Side-chain swaps in a minibinder against the phosphohistidine phosphatase SixA

The target is SixA from Aeromonadaceae: MMPAVEKAGSPESEVEMNIFVMRHGQAAPEASTDALRSLTEQGRDEVSLMAHWLAPQVTLFDLVLVSPYVRAQQTWLQLSKDIPSLHVETCEQLTPSCDADLAASLILAYGDRYPNGNILVVSHMPLVGYLVESLCSGIMAPIFVTSGIAKVTVNKGAGGMLAWLEGPHNIQAHYRPTFQALRSLG

The starting minibinder has 68 residues: MSVEEAARFFVEVLILNTGNKDYMELNKQPQSTEDGIEEFFEKLAELIDKYGDEEDKLYFKRLRKMQK

The two are predicted to dock like this:
């Protein structure tokens, strides 16, 4: 019982959902159409690396929303070997040229079903950047590497806040800067 | 953040994703002068046309509209 009591007003009690916005892994340059481009071996390895890094933080997704493009589907398939999900939905609104405000609204509407839930969104540049911008007031759209993941924490009544943006090169380096540090010209 | 700063961050992402030395060479070229900035965007356009995938092209198109 020794201060097992949390501080009043814990930030965890205000969280409506956590949204993990992920760009698919590295994909081969050629296929019969862009939608059919598959992950490379490197792309699968980098997704695995991100999954291993993320697993201690997220044991389970409540919902995964994933683009219909092969490389996004394969990214989820690879990540799912480490972090399962209760529900997975293929979402046509997550393709590269789709409207970010519409996608953001759709994600939030789905997320309302999972109080304090963890939601993974697997999509493409440029949409993933504009999704984060749409969800988080006051920031410019971040630029994602392949396999990059941004965590957005949505608090009740307060909207989204970008908690972090990491990529496979960042987590390998351990001390590599986050999205903010890229601007400081280190 | 200016459009020029966003474009330079984009080139850094392209370098990380591809390891392409032509992007690295472009990133060494400074300059905030109007002529230097336009030359940077023209060179980036050439590299995106040569090496870029659909996602690179979509993002560059957005940057170019914002610059103009």

The site on SixA includes a basic pocket formed by Arg23, His24, Arg71 and His124, a hydrophobic loop carrying Met140, Ile143 and Val145, and the charged residues Asp34 and Arg37. The binder sets helix 1 against the loop and helix 4 against the pocket. All structures and binding outcomes here are computed, not measured. Each candidate is made from and compared with the reference, the best design up to that point, and every swap is in the binder.

The first candidate changes glutamate 54 to serine and is predicted to associate more readily than the starting design. Glu54, in helix 4, rests against the target's Asp34, whereas Ser54 hydrogen-bonds to it. Removing a negative charge beside another plausibly relieves repulsion. The binder's Asn17 also gains packing and a hydrogen bond with target Thr146. Ser54 is carried forward.

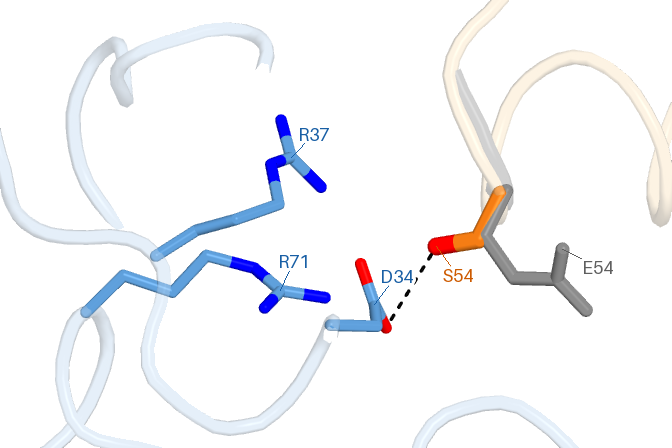
Glutamate 54 to serine, with the old side chain gray, the new one orange, and target Asp34, Arg37 and Arg71 blue. These views use one predicted model apiece and draw its polar contacts as dashes; the text counts only contacts that most of the models share.

If the binder takes on aspartate 35 to lysine, its predicted engagement with the target is enhanced. Neither residue at this helix 3 position keeps in touch with SixA, so the contacts do not explain the gain. Lys35 joins the reference.

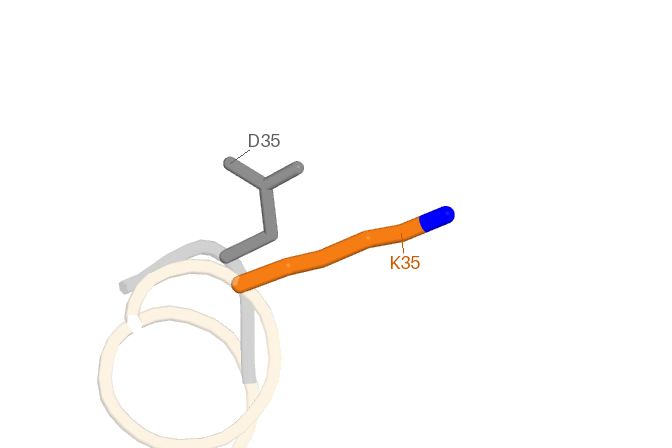
Aspartate 35 to lysine, with no target residue near enough to draw.

The next candidate combines methionine 1 to glutamine, glutamate 4 to proline, alanine 6 to isoleucine and phenylalanine 9 to glutamate. Its computed affinity improves over the reference. Residue 1 lies against target Met140 before and after, and residue 4 has no lasting contact in either form. Ala6 grazes target Ile143, while Ile6 also brushes Met140. Glu9 settles against Ile143, which Phe9 only skims. Closer coverage of the hydrophobic loop may help, but no single swap can be credited. All four are kept.

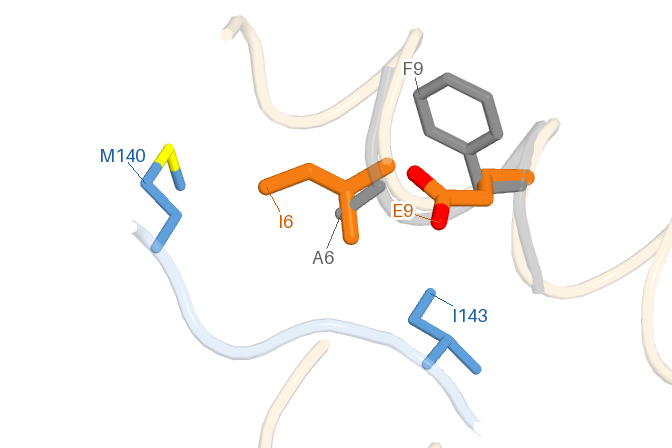
Phenylalanine 9 to glutamate and alanine 6 to isoleucine, beside target Met140 and Ile143.

When glutamate 55 to leucine is applied, binding is expected to weaken sharply. Glu55 reaches from helix 4 into the target's pocket, forming salt bridges with Arg23 and Arg71 and hydrogen bonds with His24, His124 and the Met125 backbone. The leucine variant cannot be placed reliably on the target. The carboxylate probably anchors the complex much as a phosphate would, and leucine offers neither its charge nor its hydrogen bonds. Glu55 stays.

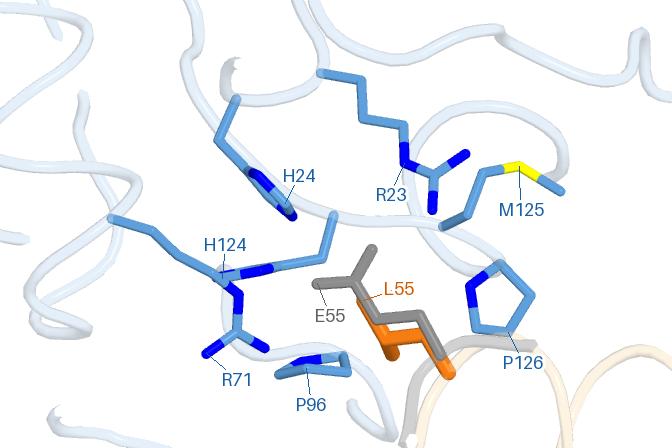
Glutamate 55 to leucine, overlaid on the reference pose among target Arg23, His24, Arg71 and His124.

Once aspartate 53 to isoleucine is introduced, the modelled interaction weakens greatly. Asp53, in the loop before helix 4, forms a salt bridge with target Arg37. Isoleucine still touches the arginine but cannot pair with its charge, and the binder's Glu55 loses its hydrogen bond to the backbone of target Met125. The aspartate may therefore also help seat Glu55, and it is retained.

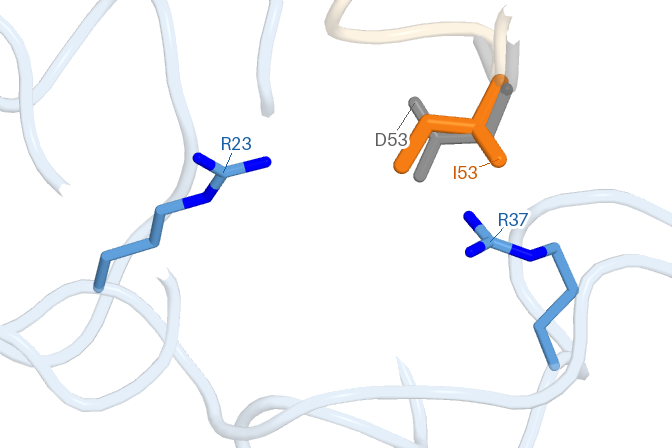
Aspartate 53 to isoleucine, with target Arg23 and Arg37.

The binding prediction for returning glutamine 1 to methionine is essentially no change. Both side chains lean on target Met140, which suggests that Gln1 contributes little to the earlier four-swap gain. The reference keeps glutamine.

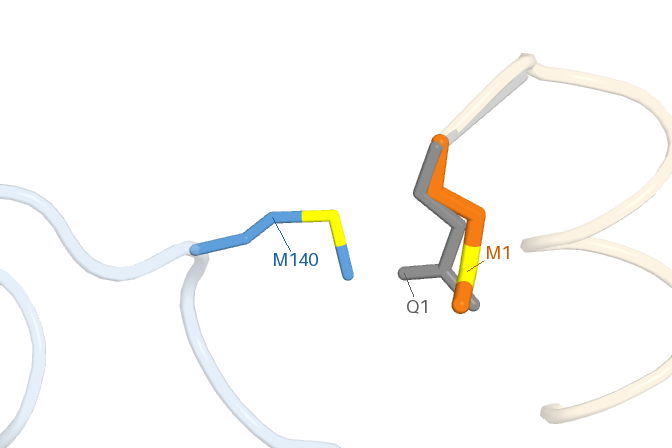
Glutamine 1 to methionine, next to target Met140.

A candidate with phenylalanine 41 to leucine is predicted to associate about as readily as the reference. This helix 3 position has no persistent target contact with either side chain. The binder's Arg62 picks up a contact with target Pro126, to no evident benefit, and the swap is not adopted.

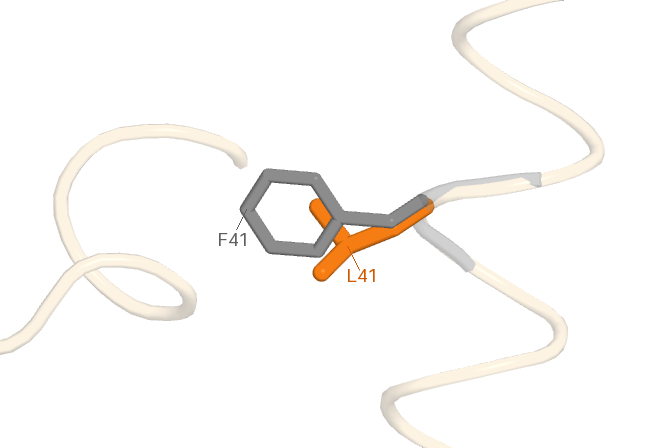
Phenylalanine 41 to leucine, with no target residue within drawing range.

If the binder takes on phenylalanine 10 to valine, leucine 16 to tyrosine, glutamate 55 to asparagine and leucine 58 to tyrosine together, its engagement is expected to be severely impaired. In the reference, Phe10 meets target Ile143, Leu16 meets target Val145 and His169, Leu58 meets target Pro96 and Pro126, and Glu55 fills the pocket. No dependable bound arrangement emerges for the variant. Losing the carboxylate could be enough, given the Leu55 result, but the four effects cannot be separated. None of the swaps is kept.

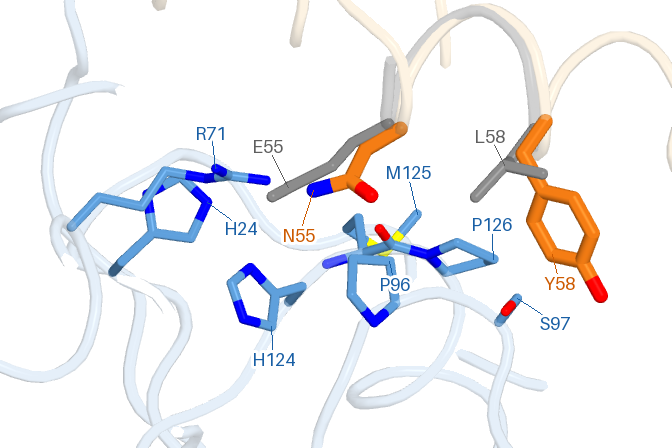
Glutamate 55 to asparagine and leucine 58 to tyrosine, overlaid on the reference pose near target His24, Arg71, Pro96, His124 and Pro126.

With serine 54 to tyrosine, computed affinity is on par with the reference. Ser54 at this stage hydrogen-bonds to target Asp34 and Arg37, while tyrosine instead lies against Asp34 and Pro96. Since two such different neutral residues perform alike, the earlier gain here probably owes more to removing glutamate than to serine's hydrogen bonding. Ser54 remains.

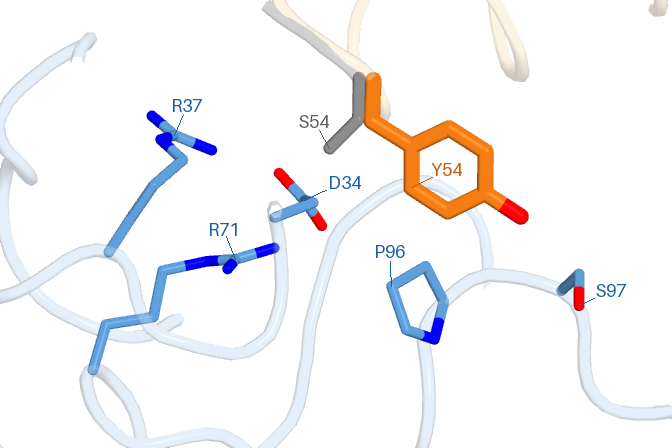
Serine 54 to tyrosine, with target Asp34, Arg37 and Pro96.

When valine 13 to threonine is applied, predicted binding persists about unchanged. Both residues sit in helix 1 against target Ile143 and Val145. Threonine has nearly the same size and branched shape as valine, which apparently preserves the fit despite its hydroxyl. The reference is unaltered.

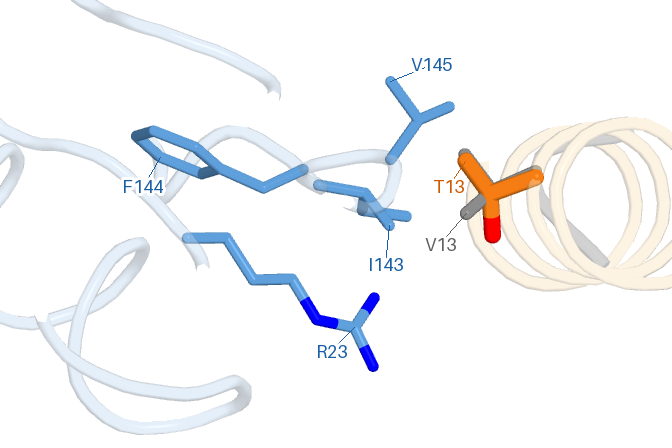
Valine 13 to threonine, facing target Ile143, Phe144 and Val145.

Once isoleucine 6 to valine is introduced, the modelled interaction holds roughly steady. Light touches on target Met140 and Ile143 give way to firmer contact with Met140 alone, and the binder's Arg62 reaches target Pro126. Isoleucine's extra carbon seems dispensable, but without a gain Ile6 stays.

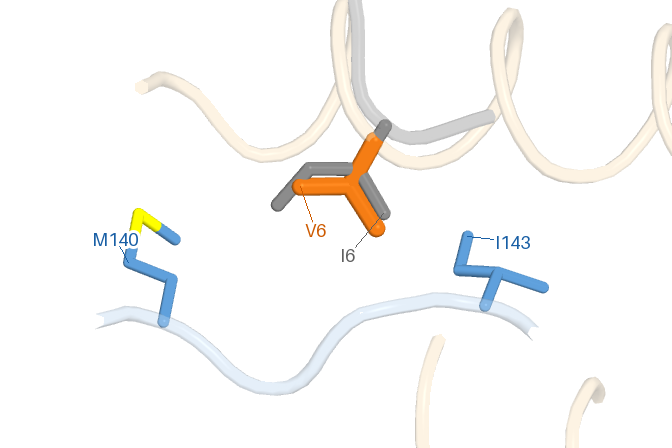
Isoleucine 6 to valine, near target Met140 and Ile143.

The binding prediction for asparagine 17 to tyrosine is a loss. Asn17, in helix 1, has a backbone hydrogen bond with target Gln26, bonds to both the side chain and backbone of Thr146, and nestles against Val145 and Thr146. Tyrosine keeps only the Val145 contact. Its ring is likely too large to reproduce the compact amide's polar network, and a new contact between binder Arg62 and target Pro126 does not compensate. Asn17 is retained.

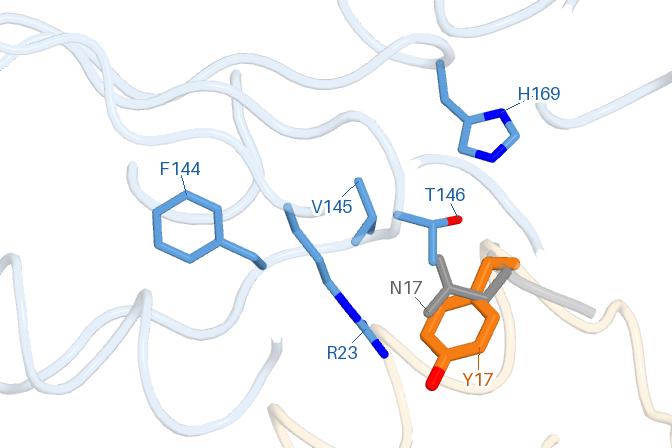
Asparagine 17 to tyrosine, with target Val145, Thr146 and His169.

A candidate with valine 13 to tryptophan is predicted to associate far less readily than the reference. Tryptophan still meets target Ile143 and Val145, but the binder's Leu16 leaves Val145, and its Asn17 loses the backbone hydrogen bonds with target Gln26 and Thr146. Given that threonine is tolerated, bulk is the likely cause, with the indole propping this part of helix 1 away from the target. Val13 stays.

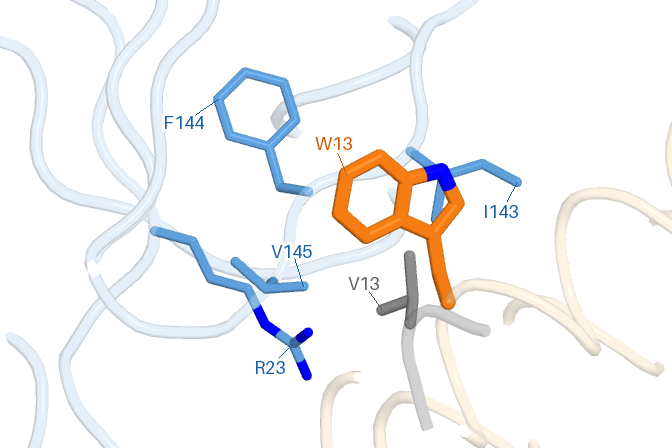
Valine 13 to tryptophan, facing target Ile143, Phe144 and Val145.

If the binder takes on isoleucine 6 to lysine, its engagement is expected to be preserved. Lysine lies along target Met140 and Ile143, which isoleucine only brushes, and hydrogen-bonds to the backbone of target Ala141. The cost of ordering a flexible, charged side chain may offset these added contacts. The swap is not carried forward.

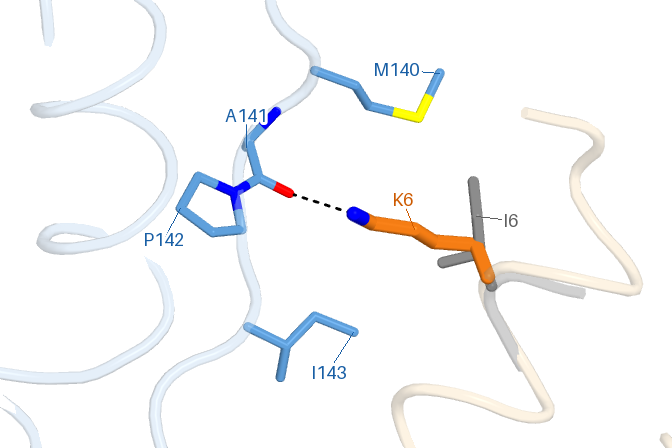
Isoleucine 6 to lysine, alongside target Met140, Ala141, Pro142 and Ile143.

With glutamate 9 to lysine, computed affinity is comparable to that of the reference. Glu9 rests on target Ile143, whereas lysine scarcely reaches it. Neither forms a salt bridge with the target, which may be why reversing the charge matters so little. Glu9 remains.

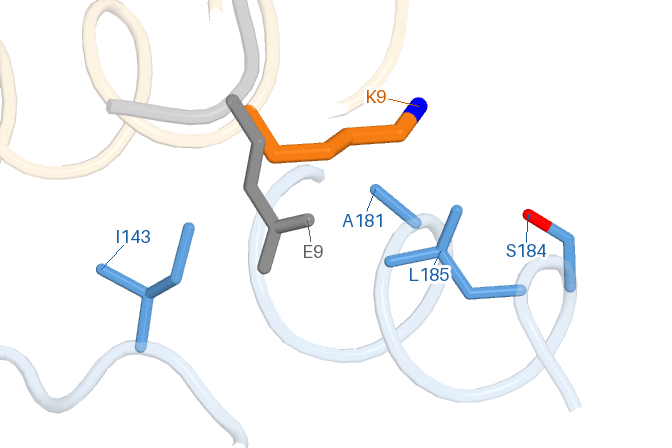
Glutamate 9 to lysine, with target Ile143, Ala181, Ser184 and Leu185.

When arginine 62 to glutamate is applied, binding is expected to stay much the same. Arg62, in helix 4, lies against target Tyr130, and glutamate makes only glancing contact with it. That packing appears to add little, and the reference stands.

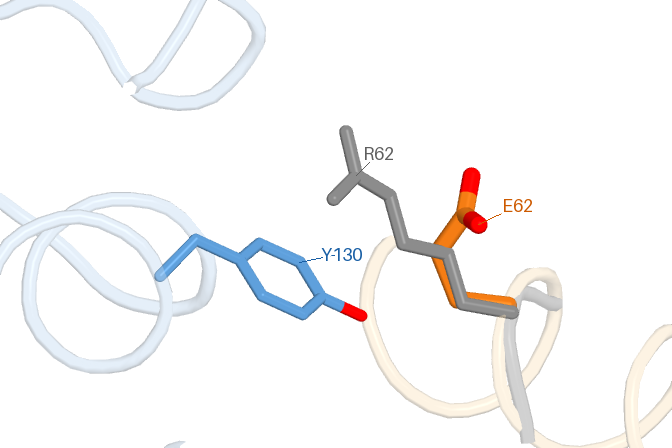
Arginine 62 to glutamate, beside target Tyr130.

The best design overall is the third candidate: QSVPEIAREFVEVLILNTGNKDYMELNKQPQSTEKGIEEFFEKLAELIDKYGDSEDKLYFKRLRKMQK

It differs from the start by Gln1, Pro4, Ile6, Glu9, Lys35 and Ser54. Its predicted binding is far better than that of the starting design, and its interface is modelled with confidence.

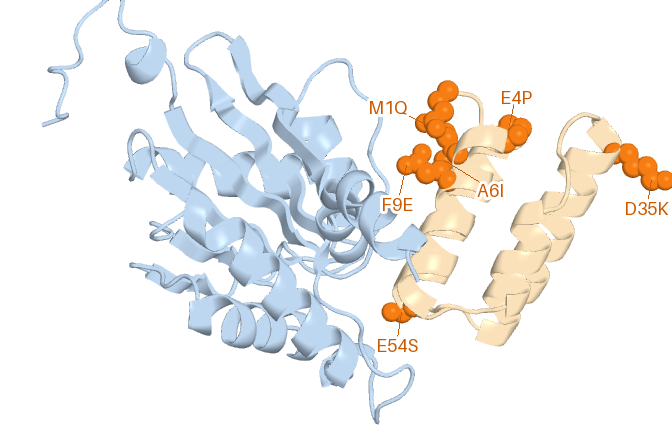
The whole final complex, with SixA pale blue, the binder pale orange and the side chains that differ from the start as orange spheres.

Against SixA, the predictions favor a binder with glutamate at 55 for the basic pocket and aspartate at 53 for target Arg37. Between them, at 54, a neutral residue does better than glutamate beside target Asp34. On helix 1 they favor a small branched residue at 13 and a hydrogen-bonding asparagine at 17. The binder's Phe10, Leu16, Leu58 and Tyr59 supply hydrophobic packing, though none is tested alone, and Lys35 helps for reasons the contacts leave open. Binder positions 1, 6, 9, 41 and 62 tolerate the alternatives tried. The changes to avoid are nonpolar replacements for the acids at 53 and 55, and bulky aromatic side chains at 13 and 17.